Researcher: What surface does this nanobody cover on its target, a Rieske 2Fe-2S domain-containing protein from Sphingobacteriales?

The target sequence is MNRRDFIHTSCLTCAASVGILSLLQSCTTNKYVSNFKIDQKKLSVKRAEFTVVKKGKTIQQKFILLKPETSPFPIALYQLPNDQFKALYLECSHQGCELNPYETALVCPCHGAEFNTKGEVTQGPAEASLKTFVTSSDAENVYIQLA

The starting nanobody is EVQLQASGGGLVQAGGSLRLSCAASGRTDDIFIMAWFRQAPGKEREFVTAINLIFNSTSYTDSVKGRFTISRDNAKNTVYLEMNSLKPEDTAVYYCATLVVYSGGSVGSASEYDYWGQGTQVTVSS

Computed backbone of the complex, before any changes:
Amino acid sequence: MNRRDFIHTSCLTCAASVGILSLLQSCTTNKYVSNFKIDQKKLSVKRAEFTVVKKGKTIQQKFILLKPETSPFPIALYQLPNDQFKALYLECSHQGCELNPYETALVCPCHGAEFNTKGEVTQGPAEASLKTFVTSSDAENVYIQLA
Amino acid sequence: EVQLQASGGGLVQAGGSLRLSCAASGRTDDIFIMAWFRQAPGKEREFVTAINLIFNSTSYTDSVKGRFTISRDNAKNTVYLEMNSLKPEDTAVYYCATLVVYSGGSVGSASEYDYWGQGTQVTVSS
């Protein structure tokens, strides 16, 4: 009987949660990707930054976190189906708390507002969408237009 | 191809104030960060303060917090350094610098900056 092992394994796989996103905080760390460049107010980051190798297995992350120097909030860069990307500024539209990003949602820890990976409100008290940035990509990089 | 003109230095007594200016010209639309550094005699050039022109956020080295304020004039492509409560330890050549291309280093590191102005001398007498 591996109930304890199942709970431990579920914690490692909790990124697929439904409805209770606060349980996911212990399964992932909020590590910022530091290997990016900004030129002409366009951020470039390598596609390889979405890839993590664990125990010889390659895992594709649904998002990466970027924090340009002196930026008040980080940017979550989501990898979406069909080679699409979405860049979301992690400032909650309710009262400006920093959002906790998850694979399919962003959750404000202050008052429980939730947003989908397009930055749209899915649960109040927030009423406005998140700030987003225009994205593009090529074979090697993803680009975020910061201004 | 950014040119920087720093001005406003001078001699001032301890406790006094000065306002430095850094005017940018050329390809100023691409500037990500503008910063002030200083170099005292016999010391390495050190970070003083910076303003991020995308997010309008600022940062300061600890020794100047509460005494120095960086600000910008968007219409003139100019940043200012208001220096109050000046101390003899603030005596240095002050340099403005711009960062156009950011490659992941610390913005407190002089090597991250692409364009530099000529210095302006600030001397604080006791």
């Amino acid at each position: 009987m591996n109930r304890r092992d199942f709970i431990h394994t579920s914690c490692l796989t909790c990124a697929a949660s439904v409805g209770i996103l606060s349980l996911l905080q212990s399964c992932t760390t909020n590590k910022y990707v530091s290997n990016f460049k900004i030129d002409q107010k366009k951020l470039s980051v390598k596609r390889a930054e979405f890839t993590v190798v664990k125990k010889g297995k390659t895992i594709q992350q649904k998002f990466i976190l970027l924090k340009p120097e002196t930026s008040p909030f980080p940017i979550a860069l989501y990898q979406l189906p069909n080679d699409q990307f979405k860049a979301l500024y992690l400032e909650c539209s309710h009262q400006g708390c920093e959002l906790n990003p998850y694979e399919t949602a962003l959750v404000c820890p202050c008052h429980g507002a939730e947003f989908n990976t397009k930055g749209e409100v899915t649960q109040g008290p927030a009423e406005a969408s998140l700030k987003t940035f225009v994205t593009s990509s090529d074979a090697e990089n993803v680009y975020i237009q910061l201004a | 191809e950014v040119q920087l003109q720093a001005s406003g230095g001078g001699l001032v007594q301890a406790g006094g104030s000065l306002r430095l200016s850094c005017a940018a010209s050329g390809r100023t639309d691409d500037i990500f960060i503008m910063a002030w550094f200083r170099q005292a005699p016999g010391k390495e050039r050190e970070f003083v303060t910076a303003i991020n022109l995308i997010f309008n956020s600022t940062s300061y080295t600890d020794s100047v917090k509460g005494r120095f304020t960086i600000s910008r004039d968007n219409a003139k492509n100019t940043v200012y350094l208001e220096m109050n409560s000046l101390k003899p330890e603030d005596t240095a050549v002050y340099y403005c610098a711009t960062l156009v291309v950011y490659s992941g280093g610390s913005v407190g590191s002089a090597s991250e900056y692409d364009y530099w102005g000529q210095g302006t001398q600030v001397t604080v007498s006791s």

Modeller: It covers a patch of strands and loops: the target's Phe36 to Lys41, the loop from Pro68 to Pro72, Tyr89, Phe133, and the terminal Leu146 and Ala147. Numbering runs sequentially along each chain, without an antibody scheme. All structures and binding outcomes here are computed, not measured.

Researcher: Suppose the binder takes Asn52Gln and Ile54Gln in CDR2, with Ser103Phe in CDR3. Is that an upgrade?

Modeller: No, a large predicted downgrade. Originally, Asn52 hydrogen-bonds to target Thr70, Ile54 rests against target Lys41, Leu146 and Ala147, and Ser103 grazes target Phe36 and Lys37. The mutant has no reliable pose. A polar glutamine may suit that largely nonpolar patch poorly, but the edits cannot be separated.

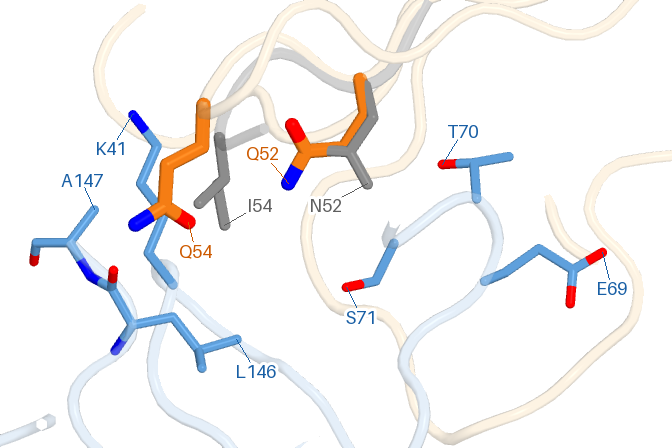
Ile54Gln and Asn52Gln are overlaid on the earlier pose, with old side chains gray, new ones orange, and target residues including Lys41, Thr70 and Leu146 blue. These views use one predicted model apiece and draw its polar contacts as dashes; only those that persist from model to model count as bonds in the text.

Researcher: Are Phe32Tyr in CDR1 and Phe55Trp in CDR2 likely to make the binder stickier?

Modeller: No, it is predicted to be far less sticky. Phe32 lies against target Ile38, and Phe55 against target Ser71, Pro72 and Tyr89. With both rings enlarged, no convincing complex emerges. Either could crowd its site.

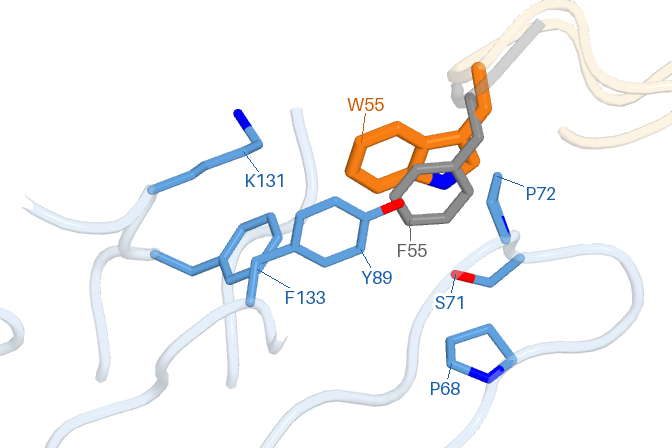
Phe55Trp is overlaid on the earlier pose near target Ser71, Pro72 and Tyr89.

Researcher: Is Tyr102Leu in CDR3 beneficial, detrimental or neutral?

Modeller: Strongly detrimental, by prediction. Tyr102 sits against target Phe36 and Ile38, and its backbone hydrogen-bonds to that of Ile38. Leucine alone leaves the binder's placement uncertain. Since it could make the same backbone bond, the broad aromatic side chain probably matters.

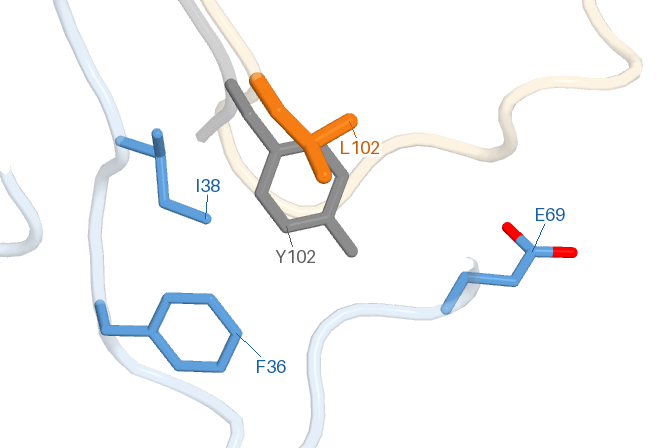
Tyr102Leu is shown with target Phe36, Ile38 and Glu69.

Researcher: Characterise the effect of Ile54Val with Val107Ile in CDR3.

Modeller: Favourable: predicted binding improves, and this mutant becomes the running best. Val54 keeps the contacts with target Lys41, Leu146 and Ala147 despite being smaller. Val107 meets only target Glu69, whereas Ile107 also reaches Thr70. That reach may help, though neither edit is tested alone.

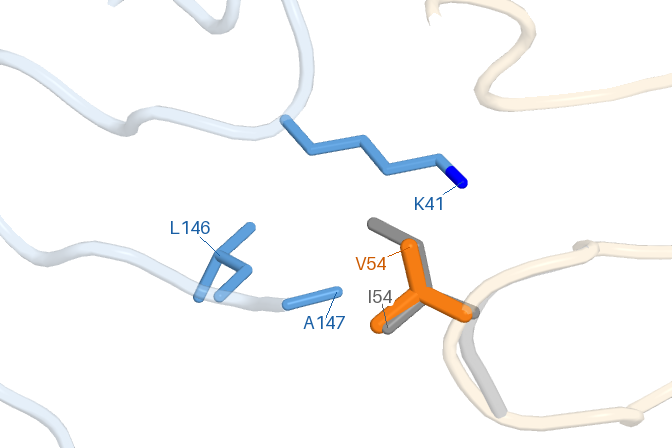
Ile54Val is shown with target Lys41, Leu146 and Ala147.

Researcher: Do Tyr102Ser and Gly104Gln, both in CDR3, hurt or help?

Modeller: They hurt predicted binding badly. In the running best, Tyr102 also touches and hydrogen-bonds to target Glu69, while Gly104 just brushes target Phe36. The mutant cannot be placed reliably. Serine probably cannot cover what the ring covers, although Gln104 may contribute.

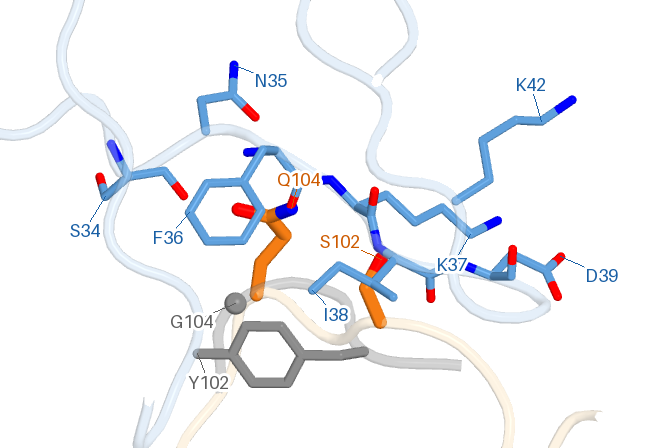
Tyr102Ser and Gly104Gln are overlaid on the earlier pose near target Phe36, Lys37 and Ile38.

Researcher: Would swapping in Val54Phe and Phe55Ser be an upgrade?

Modeller: No, a steep downgrade in the prediction. Val54 fits against target Lys41, Leu146 and Ala147, and Phe55 covers target Ser71, Pro72 and Tyr89. Shifting the ring one position gives no dependable pose, perhaps because one site is overfilled and the other left bare.

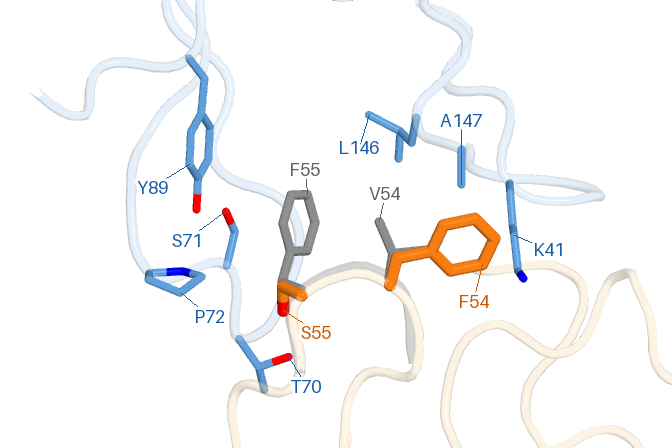
Val54Phe and Phe55Ser are overlaid on the earlier pose near target Lys41, Pro72, Tyr89 and Leu146.

Researcher: Is Ser57Ile in CDR2 likely to make it stickier?

Modeller: No, it is expected to be much less sticky. Ser57 hydrogen-bonds to the backbone of target Thr70 and touches Pro72. Isoleucine keeps the proline contact but loses the bond, suggesting that a small hydroxyl is worth more here than hydrophobic bulk.

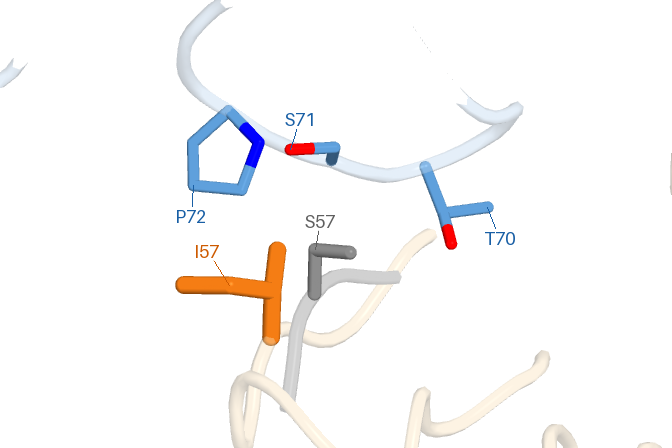
Ser57Ile is shown with target Thr70, Ser71 and Pro72.

Researcher: Choose a label for Ile33Pro in CDR1 with Ile107Thr.

Modeller: Highly detrimental to modelled binding. Ile33 only skims target Glu69 and Thr70, while Ile107 presses against both. The mutant's position is unresolved. Proline might distort the binder's backbone, and threonine offers less nonpolar surface, so either could be responsible.

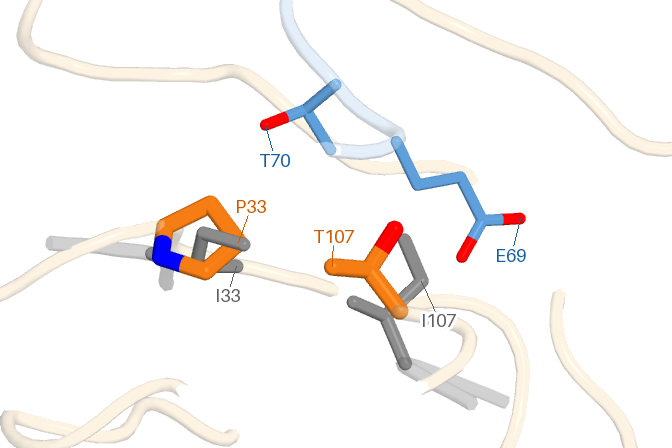
Ile107Thr and Ile33Pro are shown with target Glu69 and Thr70.

Researcher: What is the effect of Ser57Arg with Ser103Gly?

Modeller: Unfavourable: predicted binding suffers greatly. Ser57 supplies the bond to the target's Thr70 backbone, whereas Ser103 hardly meets target Phe36 and Lys37. No trustworthy pose remains. Losing the Ser57 hydroxyl would fit the isoleucine result, though glycine might also loosen CDR3.

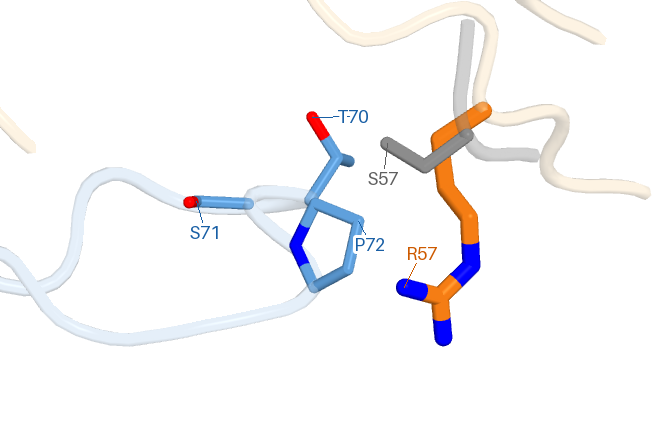
Ser57Arg is shown with target Thr70, Ser71 and Pro72.

Researcher: Say whether Val101Thr in CDR3 hurts or helps.

Modeller: It helps predicted binding and is carried forward. Val101 rests against target Lys37 and Asp39. Threonine has nearly the same shape but trades a methyl for a hydroxyl, and it hydrogen-bonds to Asp39. Giving that acidic residue a polar partner plausibly explains the gain. Elsewhere, binder Phe32 picks up a contact with target Leu146.

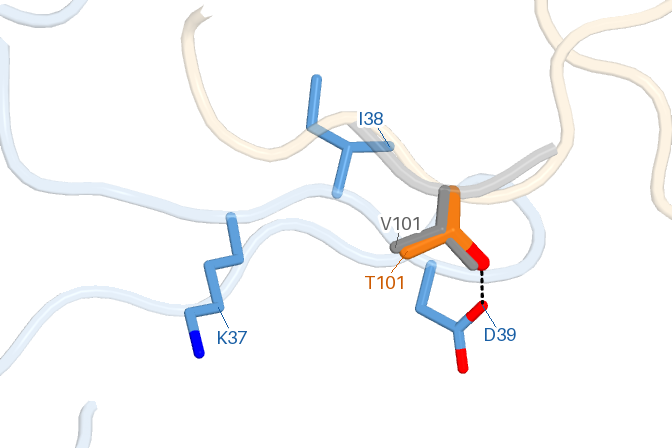
Val101Thr is shown with target Lys37, Ile38 and Asp39.

Researcher: Suppose Tyr102Leu, Gly104Trp and Ile107Asn go in together. Is that an upgrade?

Modeller: No, a major computed downgrade. Tyr102 engages target Phe36, Ile38 and Glu69, Ile107 covers target Glu69 and Thr70, and Gly104 has no consistent partner. The mutant finds no clear placement. Tyr102Leu is already damaging alone, so this says little about the other edits.

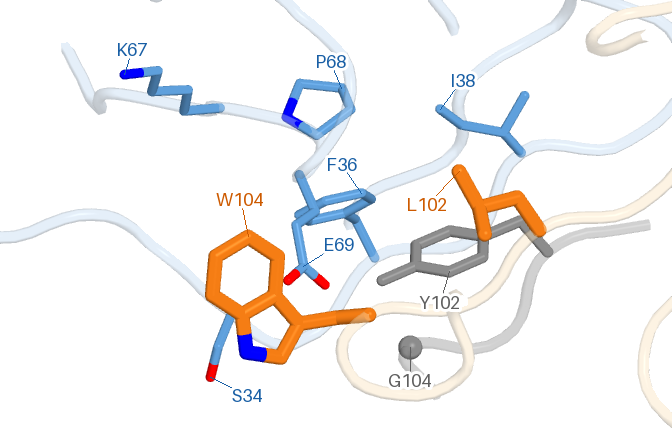
Tyr102Leu and Gly104Trp are shown with target Phe36, Ile38 and Glu69.

Researcher: Are Asn52Gln, Val54Leu and Tyr102Gln likely to make it stickier?

Modeller: No, far less sticky, as modelled. Asn52 here hydrogen-bonds to target Thr70 and the Glu69 backbone, Val54 sits by target Lys41, Leu146 and Ala147, and Tyr102 spans target Phe36, Ile38 and Glu69. The new contacts are uncertain. Losing the ring is a likely cause, and the longer CDR2 side chains may also fit poorly.

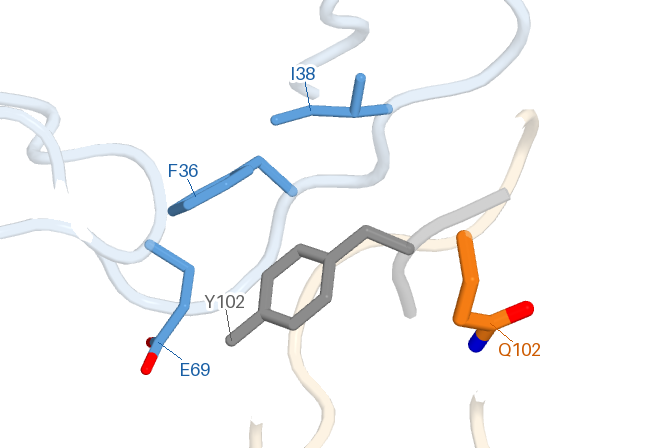
Tyr102Gln is overlaid on the earlier pose near target Phe36, Ile38 and Glu69.

Researcher: Which label fits Gly104Arg, Gly105Arg and Ile107Ala, all in CDR3?

Modeller: Detrimental, with a large predicted loss. Gly104 has no steady contact, Gly105 grazes target Glu69, and Ile107 leans on target Glu69 and Thr70. Arginines might seem suited to a nearby glutamate, yet no credible pose results. Lost glycine flexibility or lost isoleucine packing could outweigh any attraction.

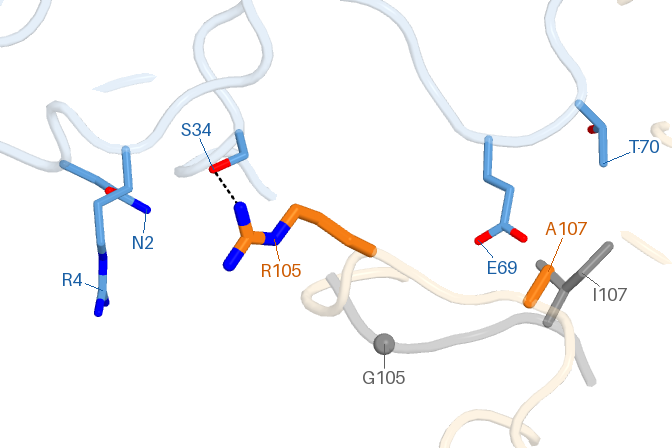
Ile107Ala and Gly105Arg are shown with target Ser34, Glu69 and Thr70.

Researcher: Characterise Asp30Tyr and Phe32Tyr in CDR1, together with Gly105His.

Modeller: Favourable: computed binding improves, and all three join the running best. Tyr30 lies against target Gln40, as the aspartate does. Tyr32 keeps the contacts with target Ile38 and Leu146, and His105, like glycine, only brushes target Glu69. These unchanged partners do not explain the gain. Since Tyr32 is tolerated here, Phe55Trp looks the likelier culprit in their earlier pairing, though the background differs.

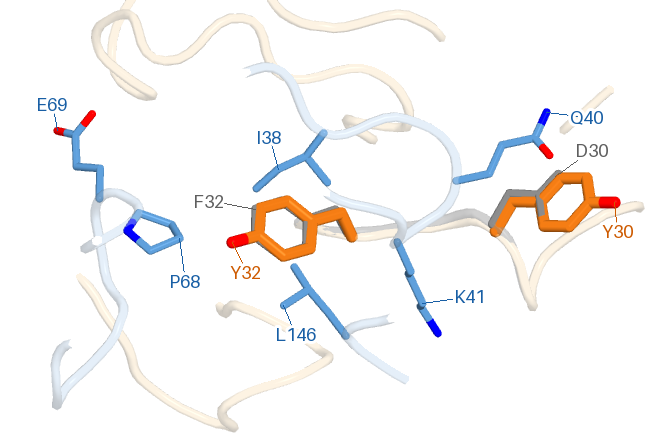
Phe32Tyr and Asp30Tyr are shown with target Ile38, Gln40 and Leu146.

Researcher: Do Ile33Arg and Tyr102Ser hurt or help?

Modeller: They are predicted to hurt severely. Ile33 scarcely reaches target Thr70, while Tyr102 covers target Phe36 and Ile38 and pairs with the latter's backbone. The mutant has no settled pose. Removing the ring again seems costly, though arginine may add its own problem.

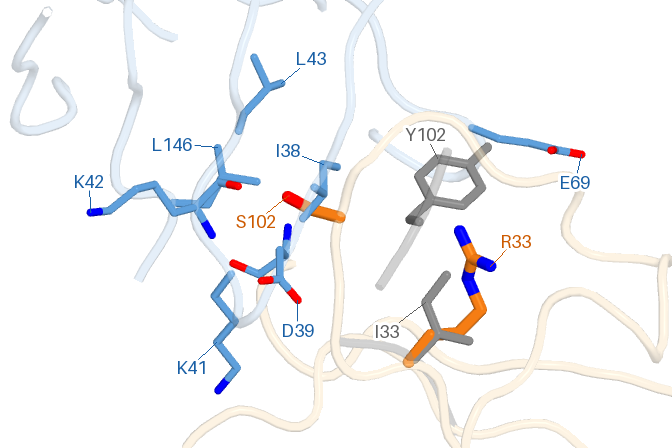
Tyr102Ser and Ile33Arg are overlaid on the earlier pose near target Ile38, Asp39 and Glu69.

Researcher: Would Ser57Ile, Thr101Phe and His105Arg be an upgrade?

Modeller: No, a large downgrade is expected. Ser57 bonds to the target's Thr70 backbone and Thr101 to target Asp39, while His105 skims target Glu69. The mutant cannot be positioned with confidence. Both hydroxyls are gone, and Ser57Ile alone may be enough to account for the loss.

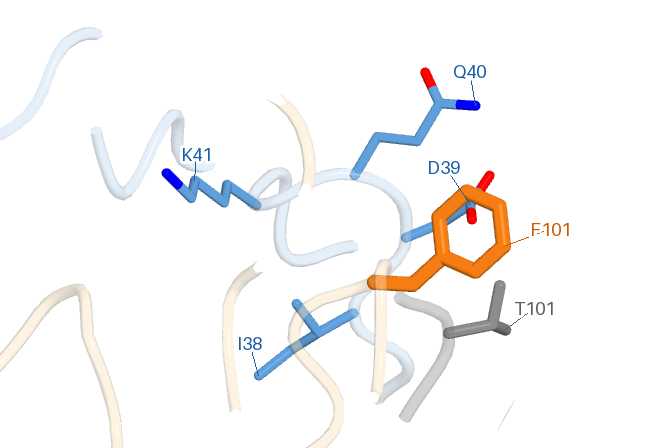
Thr101Phe is overlaid on the earlier pose near target Ile38, Asp39 and Gln40.

Researcher: Are Tyr32Trp, Ser59Met in CDR2 and Thr101Leu likely to make it stickier?

Modeller: No, the prediction is much less sticky. Tyr32 meets target Ile38 and Leu146, Ser59 grazes target Thr70, and Thr101 bonds to target Asp39. No reliable complex emerges. Leucine cannot make that side-chain bond and tryptophan may be too bulky, but no edit is isolated.

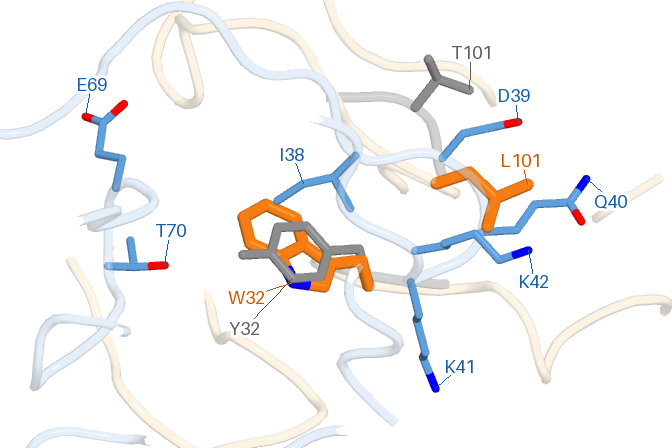
Tyr32Trp and Thr101Leu are overlaid on the earlier pose near target Ile38, Asp39 and Gln40.

Researcher: Which design is best overall?

Modeller: The one carrying Asp30Tyr, Phe32Tyr, Ile54Val, Val101Thr, Gly105His and Val107Ile. Its predicted binding is far better than the starting design's, and its interface is confidently modelled.

Its sequence is EVQLQASGGGLVQAGGSLRLSCAASGRTDYIYIMAWFRQAPGKEREFVTAINLVFNSTSYTDSVKGRFTISRDNAKNTVYLEMNSLKPEDTAVYYCATLVTYSGHSIGSASEYDYWGQGTQVTVSS

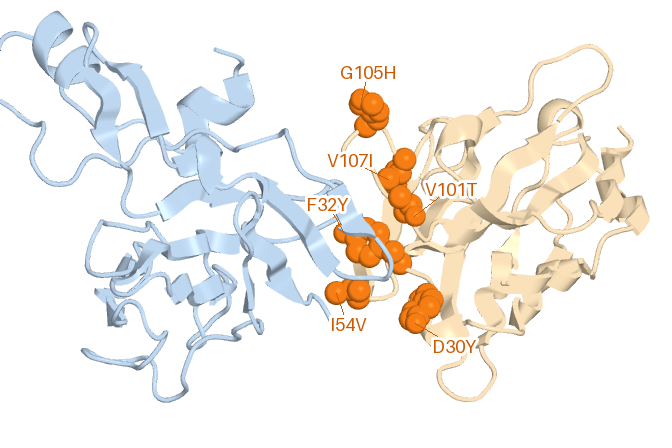
The whole final complex has the target in pale blue and the binder in pale orange, with side chains that differ from the start as orange spheres.

Researcher: What does this target want from a binder?

Modeller: The predictions favour a CDR3 running along the target's strand, with backbone bonds from binder Val100 to target Gln40 and from binder Tyr102 to target Ile38. Binder position 101 does best with a small hydroxyl side chain for target Asp39, and 102 with an aromatic ring over target Phe36 and Ile38.

At the target's Glu69 to Pro72 loop, they favour the binder's short hydrogen-bonding Asn52 and Ser57, with Phe55 and Ile107 supplying nonpolar contact. Compact Val54 suits target Lys41, Leu146 and Ala147. In CDR1, Tyr30 and Tyr32 cover target Gln40, Ile38 and Leu146, while Asp29 keeps a backbone hydrogen bond with target Lys41.

Above all, the predictions argue against removing the binder's Tyr102 ring or replacing Ser57 with something bulky. Larger side chains at binder positions 52, 54, 55 and 101, and smaller or polar ones at 107, also fare poorly, but only in combined edits, so those warnings are less certain.